Designing a minibinder against a Listeria AcrIIA9 family protein

An exposed strand edge poses a double chemical problem: its backbone needs hydrogen-bond partners in the proper register, while the side chains on either face need neighbours of matching size and polarity. The site on this target, a Listeria protein of the AcrIIA9 family of Cas9 inhibitors, offered two such strands beside a helical surface. The binder was an 84-residue minibinder. Every structure and binding outcome here was computed, and nothing was measured.

Target sequence: MGTIDIKDWTIKQNAIQKMLKEMEEEHTGTDDIVHNWICEQDDITLFEGVMKKGRTIKDAIQYCATKASSQKTDNVAMIDDQTVFSWIREYFLLEKLPNNKGKAVVKANAT

Starting binder: MSEEIIKIYIELLKYAQNGNPEDVIDAALELIKEKDIDGLGGFTIFAVYFDDEDDEDDPEKQIERLLKALEKFIEKRRKARRRR

In silico complex, binder last:
């Protein structure tokens, strides 16, 4: 349970609302999987990262695609969820926005 | 190619008629779950398709690339389990 911190609770709620606003636009099942994972974390540093200017779930997923490129076979890579989620957290903790290169399609199966 | 992978290849040919690599990837992930390939039926897996070349008109090649990536993923996972 732990002690209630109004500042931490406010940051979490603001981060959740920011992500919900993003999800009101056209989005994929992969976006939903990542969104749900973030909301399940009890991690104030992650939520502070979500509130940084210019950070989105769609860009986080493209960051993961860039990270996955070293593991590709021809033009496809398959990555376990724990690794992808660690890269999602890494993206939101970056001091500066990464330089996004090309586009990649990222698909995931839901359990 | 293992027997499990050959079964996925045959099923994916049905989806390749649509010519969309996203549909093939979705179908492959569903088949892995449905058939519990290598015990992966309960796991979330991310498949990343890099649009490096305009070779999307050859669906059999797309399937072969995807299944090669799946075999590599399975082999790496099996190695990790053996080290424990």
């Amino acid at each position: 349970m732990g002690t209630i911190d109004i500042k931490d609770w406010t940051i979490k709620q603001n981060a959740i609302q920011k992500m919900l606003k993003e999800m009101e636009e056209e989005h994929t099942g992969t976006d939903d999987i990542v969104h749900n994972w973030i909301c399940e974390q009890d991690d104030i540093t992650l939520f502070e990262g979500v509130m940084k200017k210019g950070r989105t779930i769609k860009d986080a997923i493209q960051y993961c695609a860039t990270k996955a490129s070293s593991q590709k076979t021809d033009n496809v890579a398959m990555i376990d969820d724990q690794t992808v989620f660690s890269w999602i957290r890494e993206y939101f903790l970056l001091e500066k926005l990464p330089n996004n290169k090309g586009k990649a399609v990222v698909k995931a199966n839901a359990t | 190619m293992s027997e499990e992978i050959i079964k996925i290849y045959i099923e994916l040919l049905k989806y390749a008629q649509n010519g969309n690599p996203e549909d093939v990837i979705d179908a492959a992930l569903e088949l892995i779950k449905e058939k519990d390939i290598d015990g992966l039926g309960g796991f979330t897996i991310f498949a990343v398709y890099f649009d490096d070349e305009d070779d999307e008109d050859d669906p059999e090649k797309q399937i072969e690339r995807l299944l090669k990536a799946l075999e590599k993923f399975i082999e790496k996972r099996r190695k990790a389990r053996r080290r424990r």

In the starting model, binder residues 45 to 50 formed a strand between the target's Val76–Asp80 and Ala104–Ala108 strands. The binder's second helix lay by target Lys107, and its third crossed target Met78. A script made each mutant from the best design so far.

The first mutant combined D26E and F50D. Binder Asp26 had formed a salt bridge with target Lys107, and Phe50 had nestled among target Ala65, Ala68, Ser69, Lys72, Asn75 and Ala104. With these edits, the binder was predicted to rank far below the starting design. The pose shifted, Glu26 lost the salt bridge, and Asp50 only grazed target Lys103. A carboxylate probably suited the ring's largely nonpolar seat poorly, though neither edit was tested alone.

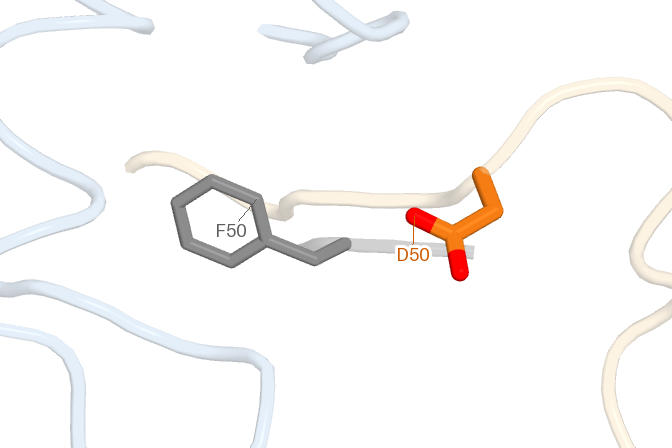
F50D, with the old binder laid onto the new pose and no target residue near enough to draw; close-ups show old side chains gray, new ones orange and target residues blue. The close-ups each come from a single predicted structure, whose polar contacts are dashed; only those that persist from model to model count as bonds in the text.

Next came L29M with F73Y. Binder Leu29 had rested against target Lys107, Ala108 and Asn109, and Phe73 against target Met78, Ile79 and Asp80. Set against the starting design, this mutant's predicted binding was indistinguishable. Met29 kept leucine's partners, as might be expected of another flexible, nonpolar residue, while Tyr73 retained only Met78. Neither edit was kept.

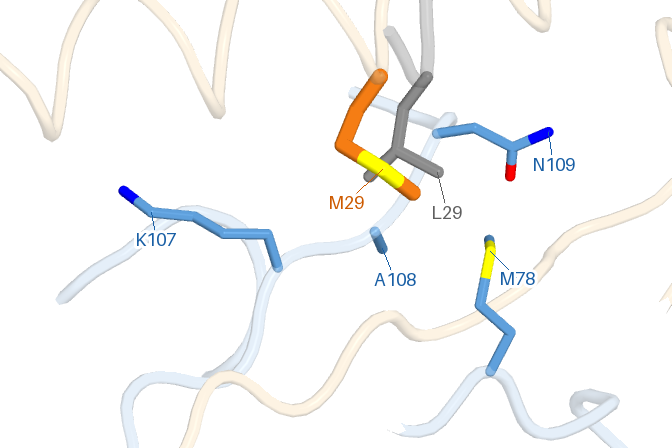
L29M beside target Met78, Lys107, Ala108 and Asn109.

L29Y and K33Y replaced that same leucine and a binder lysine that had hydrogen-bonded to the backbone of target Ala110. The result was a large loss of predicted affinity. No reliable bound arrangement emerged, so there were no new contacts to read. Two bulky rings a helical turn apart may have been hard to accommodate.

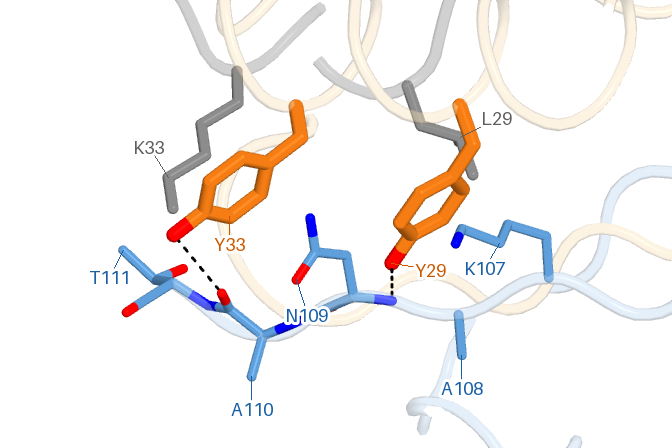
L29Y and K33Y with target residues Lys107 through Thr111.

A47V changed a binder strand residue that had met the target only through backbone hydrogen bonding with Lys107. The model said this edit strengthened the interface. Val47 preserved the pairing and added side-chain contact with target Met78. Valine's branched side chain favors strands, and it probably covered nonpolar surface that alanine could not reach. This mutant became the best design so far, and later mutants carried A47V.

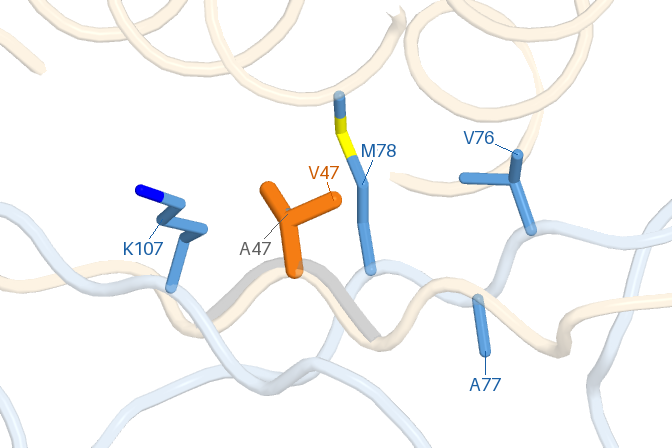
A47V with target Val76, Ala77, Met78 and Lys107.

L29R put a positive charge where the binder's leucine had touched target Lys107, Ala108 and Asn109. It rendered the binder far less potent in the prediction, and the complex could not be modelled with confidence. Repulsion from Lys107 or the loss of nonpolar packing could each have been responsible.

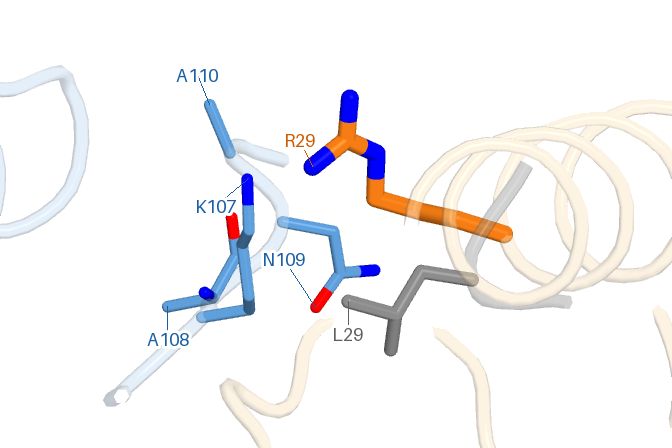
L29R laid onto the earlier design's pose, near target Lys107 through Ala110.

T44D altered the loop leading into the binder's strand. Thr44 had lain against target Asp81, paired with its backbone, and hydrogen-bonded to the backbone of target Asn109. Computed affinity turned out much lower. Asp44 traded the Asn109 bond for one to target Thr111 and sat close to Asp81, so repulsion between the carboxylates was the likely cost.

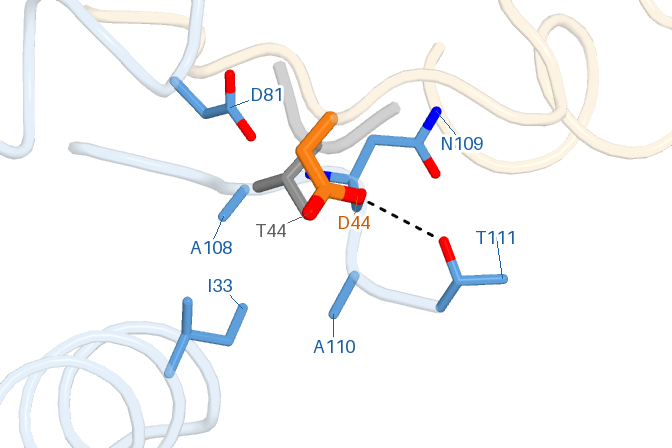
T44D among target Ile33, Asp81 and Ala108 through Thr111.

F43L was paired with A69K. Binder Phe43 had bonded through its backbone to target Asn109, and Ala69 had touched target Val76. This mutant was predicted to rank far below the best design so far. Leu43 kept its bond and Lys69 gained a salt bridge to target Asp74, but binder Leu66 lost Met78 and Thr44 lost Asn109. The new charge pair apparently could not offset disturbances elsewhere, and which edit caused them was unclear.

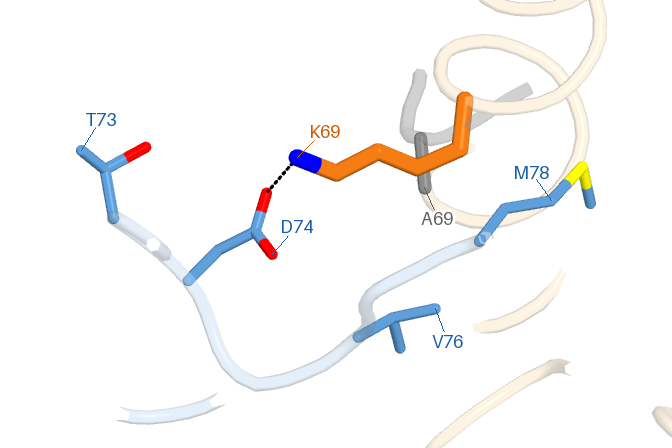
A69K with target Thr73, Asp74, Val76 and Met78.

F73Y was then tried alone, adding a hydroxyl to the binder ring that lay over target Met78, Ile79 and Asp80. Its modelled binding could not be told apart from that of the best design so far. Tyr73 kept all those neighbours, suggesting that either ring could do the job. The edit was not retained.

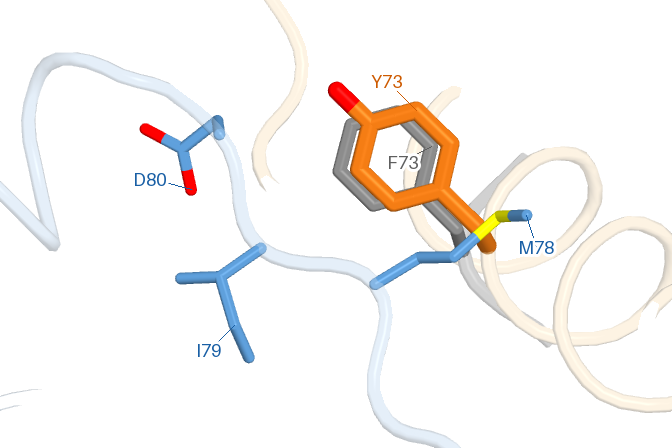
F73Y over target Met78, Ile79 and Asp80.

D26W and L29Y placed aromatics at the binder's salt bridge to target Lys107 and at the leucine beside it. Predicted affinity fell sharply. Tyr29 hydrogen-bonded to target Asn109, but Trp26 only skimmed target Ala108 through Ala110. The salt bridge vanished, as did the bonds from binder Lys33 and Thr44 to the target backbone. Together the rings probably disrupted how this helix sat.

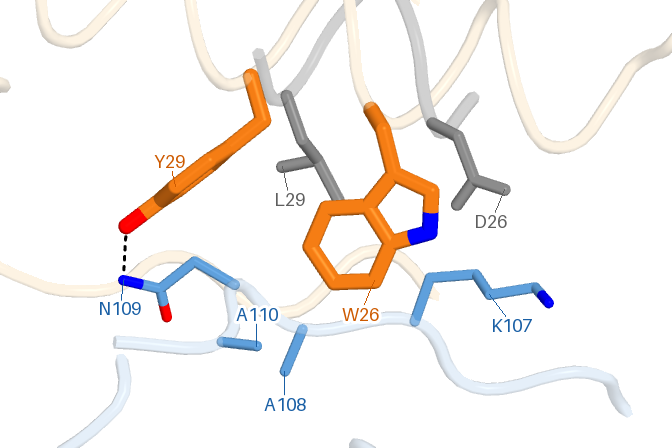
L29Y and D26W near target Lys107 through Ala110.

D26Y came with V47F. Binder Asp26 had paired with the charge of target Lys107, and Val47 had touched target Met78. According to the model, these edits weakened the interface. Tyr26 still lay against Lys107, without a salt bridge. Phe47 reached target Val76 as well as Met78, while binder Ala69 lost Val76. Either the missing charge or crowding by the ring could have explained the decline.

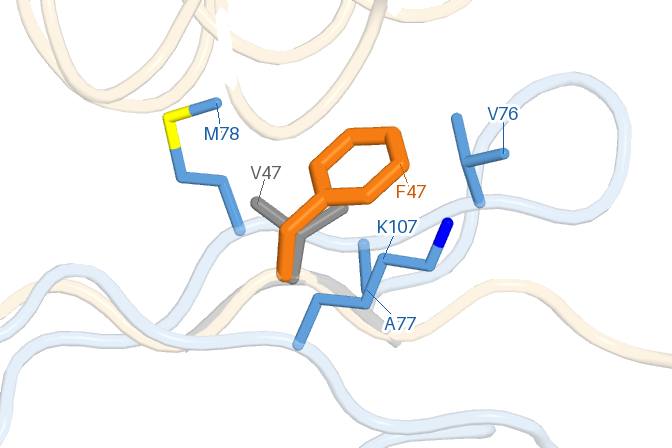
V47F with target Val76, Ala77, Met78 and Lys107.

Y49A removed a binder ring that had touched target Asn75 and Val105. It left the binder neither more nor less potent in the prediction, and was not kept. Ala49 maintained backbone pairing with Val105, although binder Glu22 lost its contacts with Val105 and Lys107. The backbone seemed to matter more here than the ring.

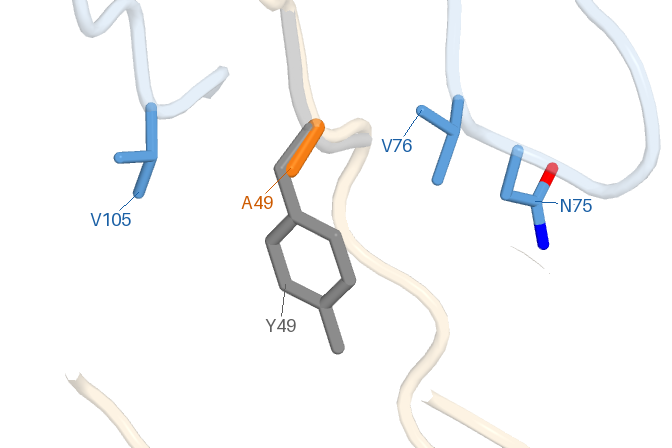
Y49A beside target Asn75, Val76 and Val105.

L29D was combined with V48Y. Binder Leu29 had lain along target Lys107 through Asn109, and Val48 had faced target Ala65, Ala68 and Val106. Predicted affinity came out far lower, with no dependable placement of the binder. One edit put a charge in place of a nonpolar residue and the other added bulk, and this mutant alone could not separate their effects.

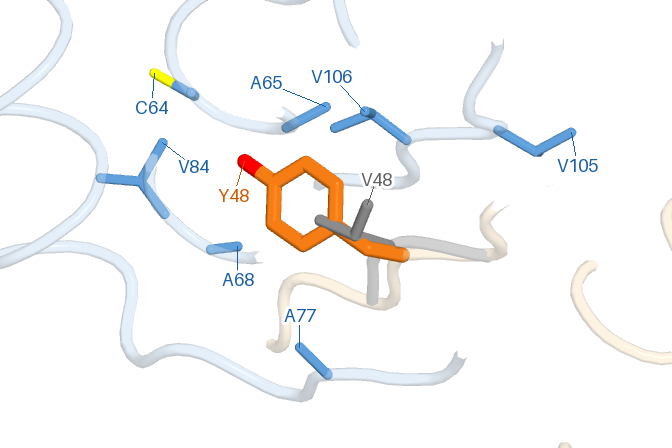
V48Y with target Cys64, Ala65, Ala68, Ala77, Val84, Val105 and Val106.

G42N gave a side chain to a binder loop residue that had only brushed target Thr111. The mutant was predicted to rank alongside the best design so far. Asn42 was just as peripheral, which probably explained the lack of effect, and the glycine stayed.

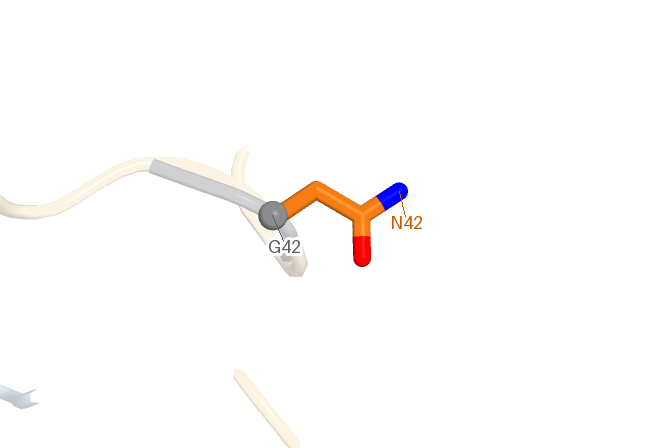
G42N, with no target residue close enough to be drawn.

A69V enlarged the binder alanine that touched target Val76. Compared with the best design so far, its computed binding was about the same. Val69 reached target Thr73, Val76, Ala77 and Met78, and binder Ile45 gained Met78, but binder Leu66 lost it. Packing may have been redistributed more than improved, and the edit was left behind.

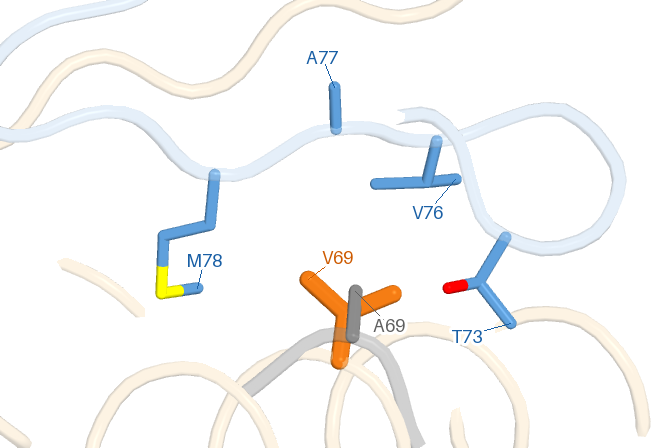
A69V against target Thr73, Val76, Ala77 and Met78.

Y49F removed only the hydroxyl from the binder ring next to target Asn75 and Val105. This gave a loss of predicted affinity. Phe49 kept the backbone pairing, but its ring touched target Val76 instead, and binder Glu22 lost its salt bridge to Lys107. The tolerated Y49A had also lacked both the hydroxyl and that bridge, so the contacts did not explain the difference.

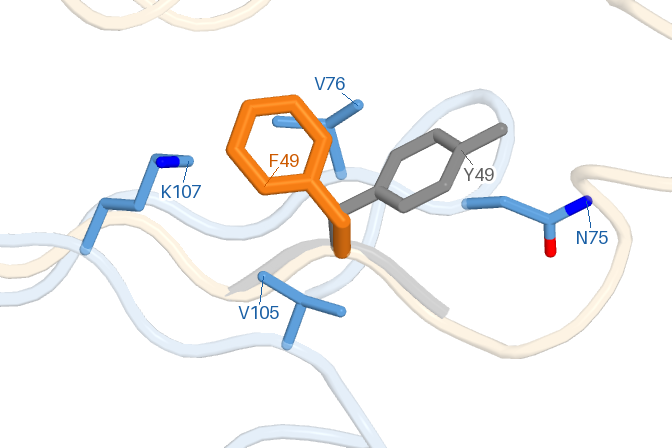
Y49F with target Asn75, Val76, Val105 and Lys107.

L66R replaced a leucine of the binder's third helix that had leaned on target Met78. The model indicated a greatly weakened interface. Arg66 touched target Val76 instead, and contacts rearranged as far away as binder Glu22, which lost Val105 and Lys107. A charged side chain was probably ill suited to this nonpolar patch.

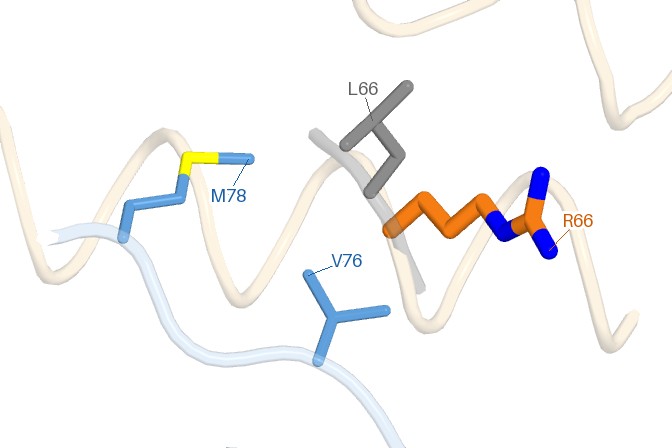
L66R near target Val76 and Met78.

K72T shortened a binder lysine that by then made only glancing contact with target Thr73. It left predicted potency essentially unchanged. Thr72 scarcely reached the target either, so the position seemed to contribute little, and the edit was not adopted.

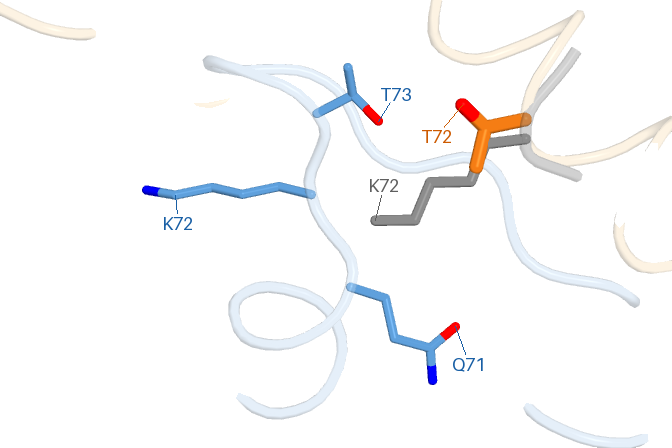
K72T near target Gln71, Lys72 and Thr73.

V48Y was then made by itself, at the binder valine facing target Ala65, Ala68 and Val106. Modelled affinity turned out unchanged, and valine was retained. Tyr48 kept those partners, added target Cys64 and hydrogen-bonded to the backbone of target Ile61, while binder Ile45 lost its backbone pairing with Asn109. Gains and losses may have cancelled. Since the ring was tolerated, L29D became the likelier cause of the earlier double mutant's decline.

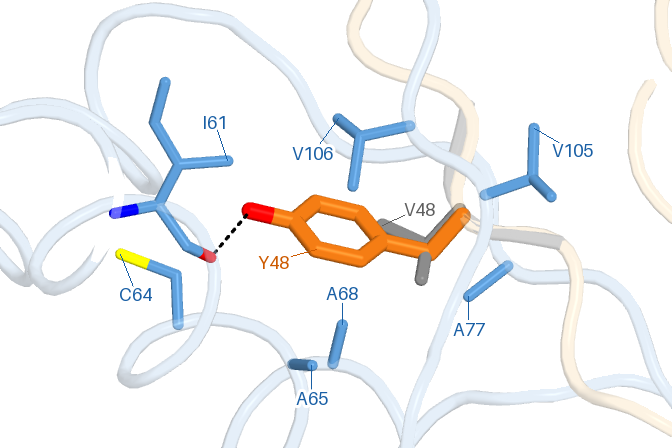
V48Y with target Ile61, Cys64, Ala65, Ala68, Ala77, Val105 and Val106.

I45Y and D51Y changed both ends of the binder's strand. Ile45 had bonded through its backbone to target Asn109, and Asp51 had made no lasting target contact. With these edits, the binder was predicted to rank above the best design so far. Tyr45 kept the pairing and lay against target Met78 and Asn109. Tyr51 paired with the backbone of target Lys103 and touched Lys103, Ala104 and Val105, while binder Leu29 lost Lys107 and Ala108. Longer strand pairing and more aromatic coverage probably helped, though neither edit could be credited alone. Both were kept.

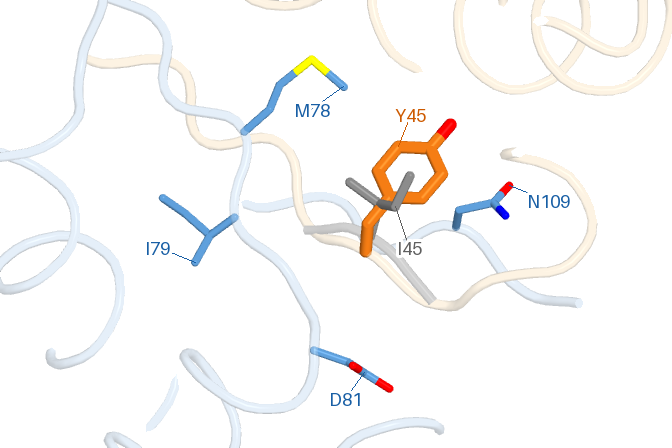
I45Y with target Met78, Ile79, Asp81 and Asn109.

The best design overall therefore carried I45Y, A47V and D51Y. It was predicted to bind far better than the starting design, with a confidently modelled interface.

Final binder: MSEEIIKIYIELLKYAQNGNPEDVIDAALELIKEKDIDGLGGFTYFVVYFYDEDDEDDPEKQIERLLKALEKFIEKRRKARRRR

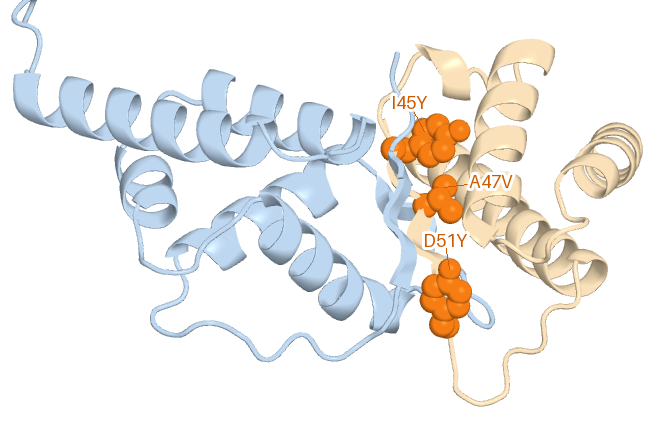
The final complex, with the target pale blue, the binder pale orange and side chains that differ from the start shown as orange spheres.

For this target, the predictions favored a binder strand paired along both edges, spanning positions 45 to 51 and ending in tyrosines. On one face, Phe46, Val48 and Phe50 supplied nonpolar side chains to the target's helices, with room for tyrosine at 48. On the other, valine at 47 joined Tyr45 and the third helix's Ala69, Leu70 and Phe73 around target Met78. Position 73 accepted either phenylalanine or tyrosine. The favored designs also kept binder Asp26 opposite target Lys107 and leucine at 29, where methionine was the only replacement tolerated. Changes at binder positions 42 and 72 made little difference.

The predictions argued against aspartate at binder position 44 near target Asp81, arginine at 29 or 66, and phenylalanine at 49. On the weaker evidence of paired edits, they also disfavored aspartate at 29 or 50, aromatics at 26, 29 or 33, phenylalanine at 47, and leucine at 43 with lysine at 69. Extra contacts alone did not ensure better predicted binding: the gains came from uncharged side chains along the strand that preserved or extended its backbone pairing.